# Fitting a minibinder to kinesin light chain 4

The helical surface of kinesin light chain 4 (KLC 4) from Cladocopium goreaui mixes acidic, basic and nonpolar side chains. A binder must make up for the water it strips from charged groups while fitting closely against the patches between them. Here a three-helix minibinder takes on that problem.

Target: MNNLAALLRQQGKLAEAEELQRKALAGRETQLGARHPATLGSINNLALVLKQQGKLDEAEGLHRRALEGRESQLGPQHPETLNSVNNLAVLLEEQGKLEEAEGLYRRALTGREGQLGPVHPDTLSSVYNLADLLEVTGSLTEAHQLYLRELRGLEELHGPEHAETRASRRNLERFQRQHGPID

Starting binder: MSDLEKEEALEAFEEAKEKLYEYLPEEEAEEIVEELEELIKEAGDFKYINIKRRLKRIVRDLDLLGQ

The two are predicted to dock like this:
Amino acid sequence: MNNLAALLRQQGKLAEAEELQRKALAGRETQLGARHPATLGSINNLALVLKQQGKLDEAEGLHRRALEGRESQLGPQHPETLNSVNNLAVLLEEQGKLEEAEGLYRRALTGREGQLGPVHPDTLSSVYNLADLLEVTGSLTEAHQLYLRELRGLEELHGPEHAETRASRRNLERFQRQHGPID
Amino acid sequence: MSDLEKEEALEAFEEAKEKLYEYLPEEEAEEIVEELEELIKEAGDFKYINIKRRLKRIVRDLDLLGQ
């Protein structure tokens, strides 16, 4: 099967998902209100579909709505709020808005550290996300420290032979080979 | 929505797998592919976004090797 046929099939699934998610959002807005948790979840789901379709500006508006709603309903440090922070950061990075994405990744990391602890899986995911962005933007010393932090955290959480730990170690070794002695 | 995120991660995995075998010696590519298969098999519903990000890093690095 060639790649063009697979791409066209994926686009058809995304268009159907978009239609369904818009109907779900409209129904929940009407029945539950704009800031109800189920409505905010529908906003997030639609934004994810739109991002996958490349409709990044519309997805950004929806992610900001979900973030604002969750901040208002749950508070700025709530895990669901921090998920919205992370989702917006990922989208902004795809748009090339790297400085704002960095700020949001730092917010997600700091918040998850405080709420979940330094080695919680979601915290370590935020460590990786920030490290990967910093490598792209050339902040190599901090990226190195964060990759090492991720590895040590995963070793503590899962042990040295767990698949996530091995993937983290391989990535740190790749980083060190590509950039040479950093610190 | 975890089903859509899982489907995306699997599609990203197949792209990364194809490039790994294209650009790396077979033994090295197979080692990395087996590691990624374990990550996907062990993923809970909430880890597919992070797996996709790791796969995109791999693809990005392999594209640079192909230049």

All structures and outcomes come from computation, with nothing measured by experiment. Each step alters the working design, the best so far. Changed positions belong to the binder, and the residues they contact belong to the target.

## Step 1: E to W at position 35, R to M at position 53

In helix 2, E35 pairs with target R170 and lies against R166 and A167. In helix 3, R53 forms salt bridges with E93 and D132 and hydrogen bonds with Y105 and N129. What happens when both turn nonpolar?

The design ranks worse and is set aside. The binder shifts, W35 rests on A163 and E164, and M53 touches only V90. Lost charge pairing is a likely cause, though neither change is tested alone.

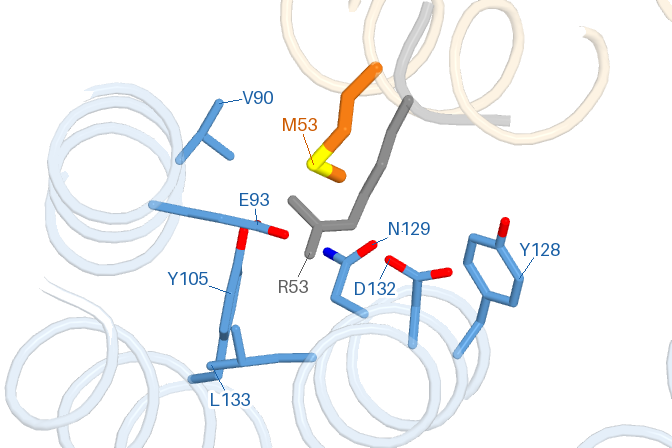
R to M at position 53 near target V90, E93 and D132, with the old side chain gray, the new one orange and target residues blue. The close-ups each come from a single predicted structure, whose polar contacts are dashed; the description keeps to bonds found in a majority of the models.

## Step 2: F to Q at position 46, I to N at position 49

Both sit in helix 3, where F46 has no lasting target contact and I49 only grazes N87. How do polar amides fare here?

Computed binding goes up, making this the working design. Neither new residue holds a steady contact, so the contacts leave the gain unexplained.

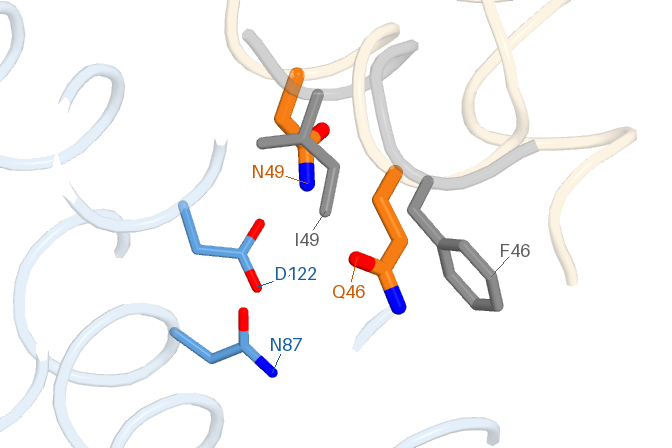
F to Q at position 46 and I to N at position 49, with target N87 and D122.

## Step 3: I to D at position 32

I32, in helix 2, rests against target R170. How does an acid compare?

The change is predicted to impair binding and is dropped. D32 forms a salt bridge with R170, but binder E35 loses its hold on R166 and A167. An exposed charge pair apparently cannot replace that close fit.

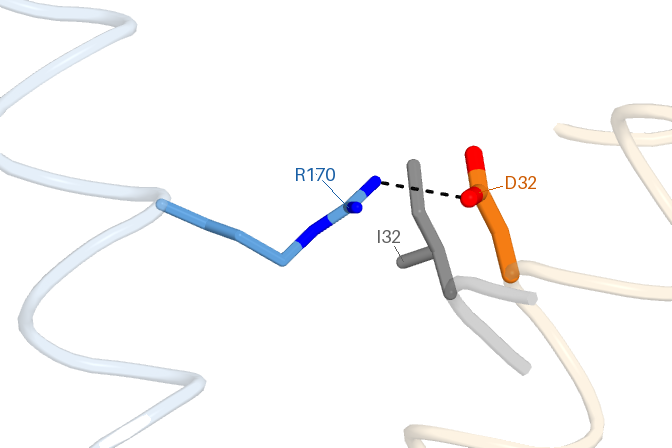
I to D at position 32, beside target R170.

## Step 4: E to R at position 5

E5, in helix 1, just brushes target L48. Does reversing its charge matter?

The ranking is about level, so the working design stands. R5 only skims L48 and N87, probably too lightly to count.

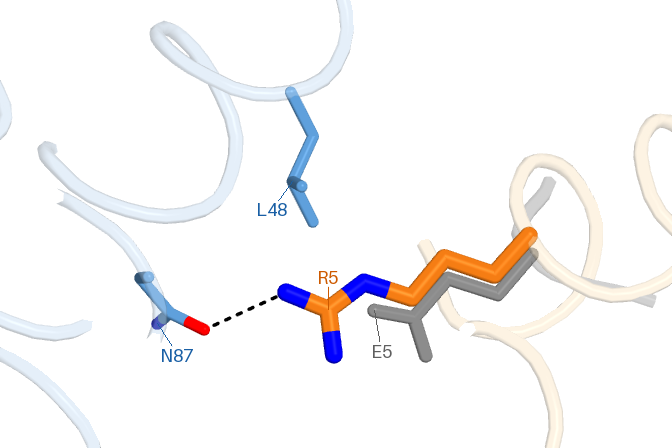
E to R at position 5, near target L48 and N87.

## Step 5: L to N at position 4, R to M at position 53

L4, in helix 1, lightly touches target Q52, while R53 bridges E93 and D132 and bonds to Y105. What follows from replacing both?

Computed binding goes down sharply, and both changes are discarded. N4 grazes N45, and M53 lies on V90 and N129. As in step 1, methionine cannot pair with the acids, a plausible cost, though N4 may contribute.

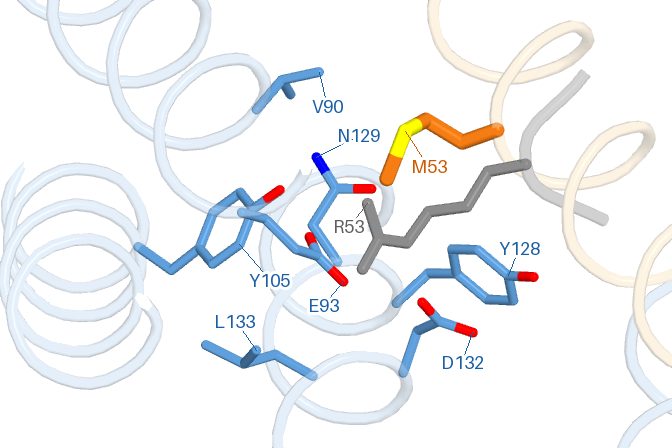
R to M at position 53, among target V90, E93, N129 and D132.

## Step 6: E to A at position 35, R to A at position 60

E35 pairs with target R170 and contacts R166 and A167. R60, in helix 3, pairs with D132. What does trimming both do?

This version ranks worse and is not kept. A35 hardly reaches A163 and R166, and A60 has no stable partner. Either lost salt bridge could be responsible.

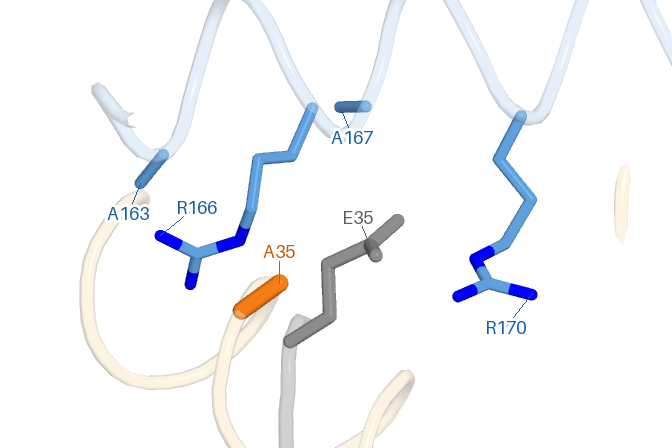
E to A at position 35, with target R166, A167 and R170.

## Step 7: E to D at position 42, D to E at position 61

E42, in helix 2, hydrogen-bonds to target H162 in a loop. D61, in helix 3, pairs with R174. Does the length of these acids matter?

Computed binding is essentially unchanged, and the working design stays. D42 scarcely meets H162. E61 trades its salt bridge for a hydrogen bond to Q178 and nears the like-charged E135. Gains and losses may cancel.

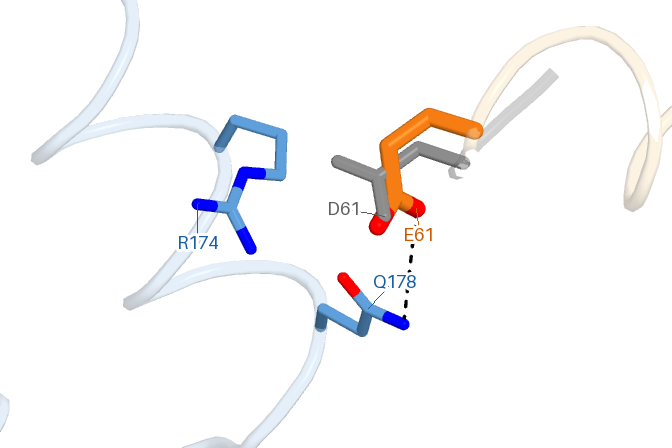
D to E at position 61, beside target R174 and Q178.

## Step 8: L to F at position 39, E to K at position 42

In helix 2, L39 nestles against target A163 and E164, and E42 bonds to H162. How do a ring and a positive charge fare?

The design ranks far worse and is abandoned. No reliable binding arrangement emerges, so crowding by F39 or a mismatch at K42 remains conjecture.

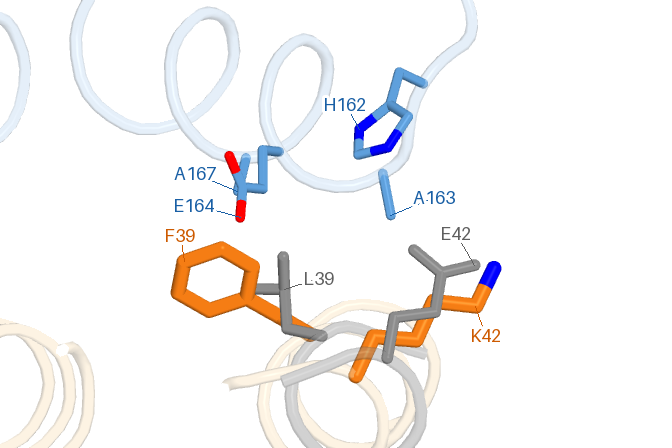
L to F at position 39 and E to K at position 42, with target H162, A163 and E164.

## Step 9: R to W at position 57

R57, in helix 3, pairs with target D132 and E135 but also lies against the positive R174. What does tryptophan do here?

It is predicted to improve binding and joins the working design. W57 hydrogen-bonds to D132 and lies against E135 and R174. Its broad, neutral ring probably keeps close contact while removing the repulsion.

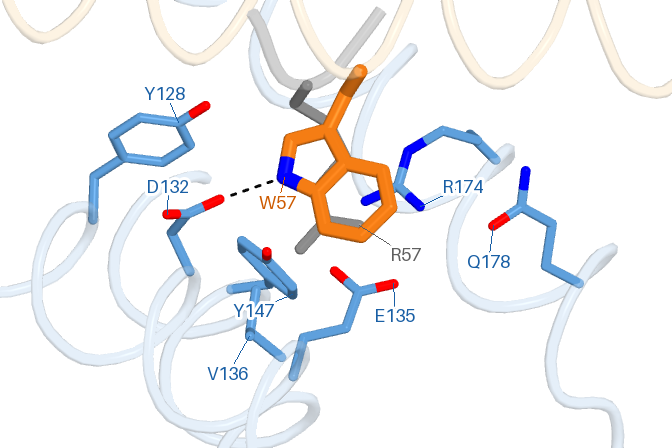
R to W at position 57, among target D132, E135 and R174.

## Step 10: R to K at position 54

R54, in helix 3, pairs with target E150, touches Y128 and A167, and bonds to Y128 through the backbone. Is lysine equivalent?

Computed binding goes down, so arginine stays. K54 keeps the E150 and Y128 contacts but misses A167. Arginine's wider, flat tip may fill this space better.

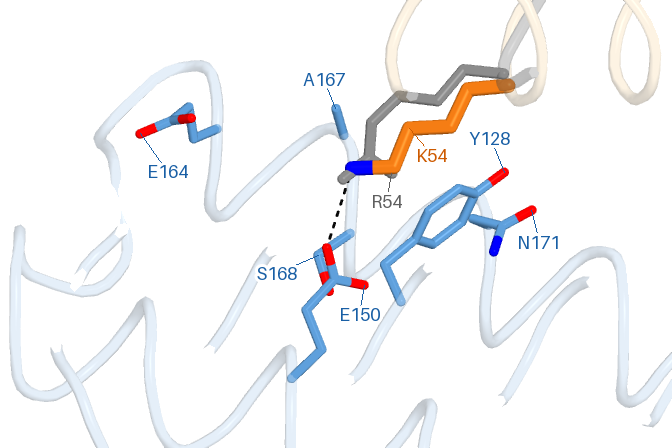
R to K at position 54, with target Y128, E150 and A167.

## Step 11: E to R at position 11, R to K at position 54

E11, in helix 1, only grazes target Q10, while R54 contacts Y128, E150 and A167. How does this combination fare?

It ranks worse and is left behind. R11 gains a hydrogen bond to Q10, but K54 again misses A167. The new bond apparently fails to offset the cost seen in step 10.

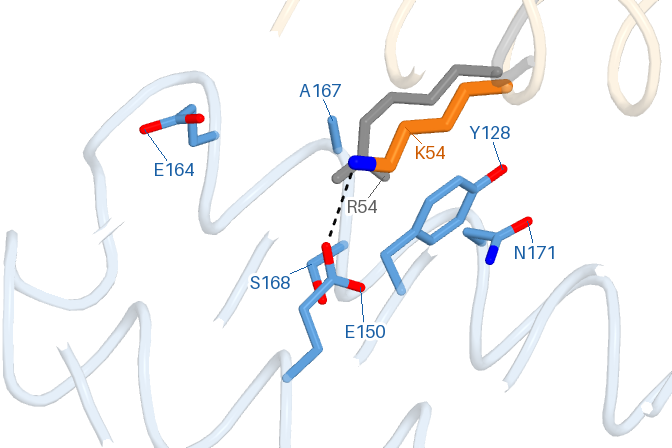
R to K at position 54, near target Y128, E150 and A167.

## Step 12: E to D at position 8, E to R at position 42

E8, in helix 1, leans on target Q52 and hydrogen-bonds to it, while E42 bonds to H162. What comes of shortening one and reversing the other's charge?

The pair is predicted to impair binding and is dropped. Both new residues make only glancing contact with those partners. The lost hydrogen bonds may explain it, in unknown shares.

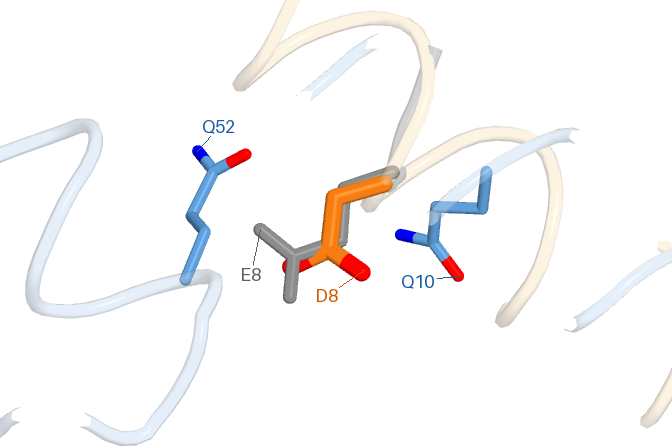
E to D at position 8, near target Q10 and Q52.

## Step 13: R to K at position 53

R53 bridges target E93 and D132, bonds to Y105 and N129, and rests on Y128. How does lysine compare at this site?

It ranks better and becomes part of the working design. K53 keeps all those partners and also settles against D132, although binder R54 slips off A167. A compact positive tip may fit between the acids more comfortably.

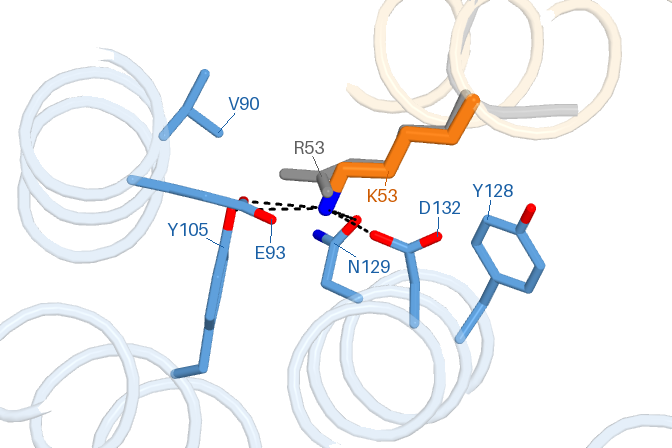
R to K at position 53, with target E93, Y105, Y128, N129 and D132.

## Step 14: K to S at position 47, W to L at position 57

K47, in helix 3, pairs with target E164, bonds to the P121 backbone and touches S125. W57 contacts D132, E135 and R174. What do smaller side chains do?

Computed binding goes down steeply, and neither change is retained. S47 has no lasting contact, and L57 merely brushes its neighbours. Both probably lack the necessary reach, and leucine cannot hydrogen-bond to D132.

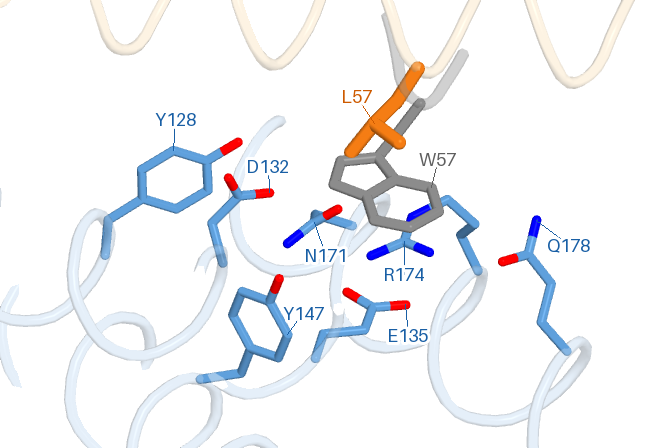
W to L at position 57, among target D132, E135 and R174.

## Step 15: E to R at position 5, L to S at position 55

E5 now rests on target L48, while L55, in helix 3, has no steady target contact. What do these changes do together?

The design ranks better, and both are carried forward. R5 stays on L48 and hydrogen-bonds to N87, binder E8 gains a salt bridge with K51, and S55 remains without a partner. Arginine alone made little difference in step 4, so S55 or the intervening changes may matter.

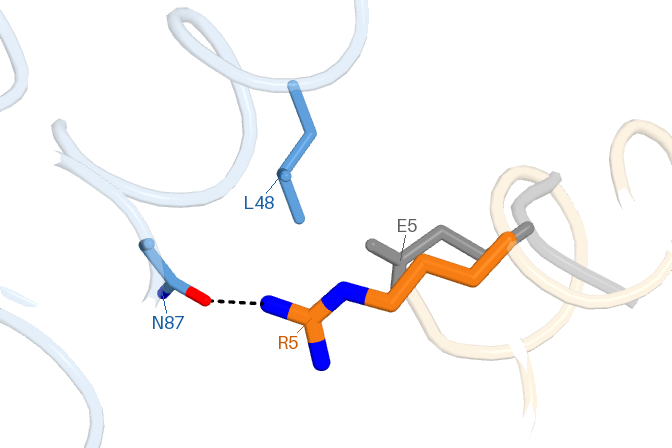
E to R at position 5, beside target L48 and N87.

## Step 16: K to I at position 47, K to D at position 53

K47 pairs with target E164, and K53 with E93 and D132. What happens with a nonpolar residue and an acid in their places?

This version ranks far worse and is rejected. The binder finds no dependable placement. D53 would presumably repel both acids, and I47 cannot pair with E164, but their effects are not separated.

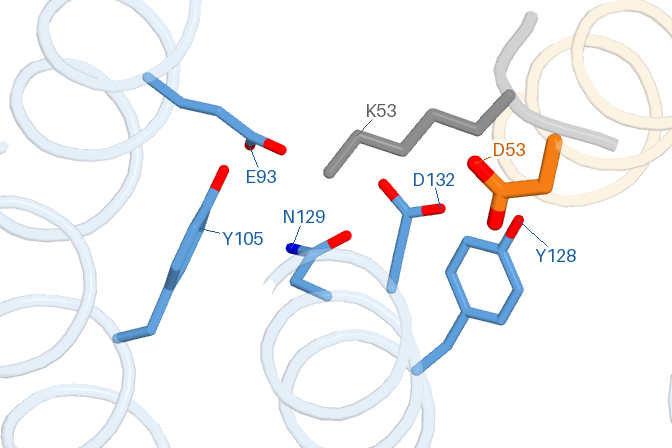
K to D at position 53, with target E93, Y105 and D132.

## The resulting design

The best design comes from step 15. It ranks far better than the start, with a confidently predicted interface, and carries the new binder residues R5, Q46, N49, K53, S55 and W57.

Final binder: MSDLRKEEALEAFEEAKEKLYEYLPEEEAEEIVEELEELIKEAGDQKYNNIKKRSKWIVRDLDLLGQ

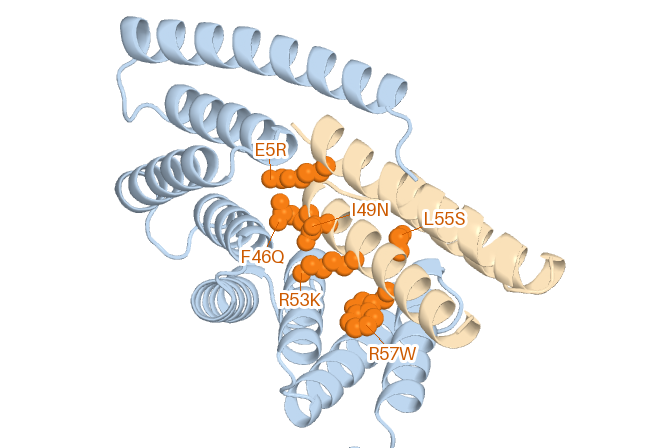
The final complex, with the target pale blue, the binder pale orange and side chains that differ from the start as orange spheres.

## What this target wants

The predictions favor an interface centred on binder helix 3. Position 53 suits a positive charge, preferably lysine, between target E93 and D132. Position 54 suits arginine against Y128 and E150, and position 57 suits tryptophan against E135 and R174. Evidence from paired changes also supports lysine at 47, facing E164, and amides at 46 and 49.

In helix 2, the predictions favor nonpolar I32 against target R170 and, less certainly, acidic E35 beside R166 and R170, leucine at 39 and an acid at 42. In helix 1, binder L4, R5 and E8 add contacts around target L48 to Q52.

The predictions argue against neutral or acidic residues at 53, shortened side chains at 47 and 57, and positive charge at 42, though each was tested alongside another change. They also caution against giving up a close fit merely to add a salt bridge.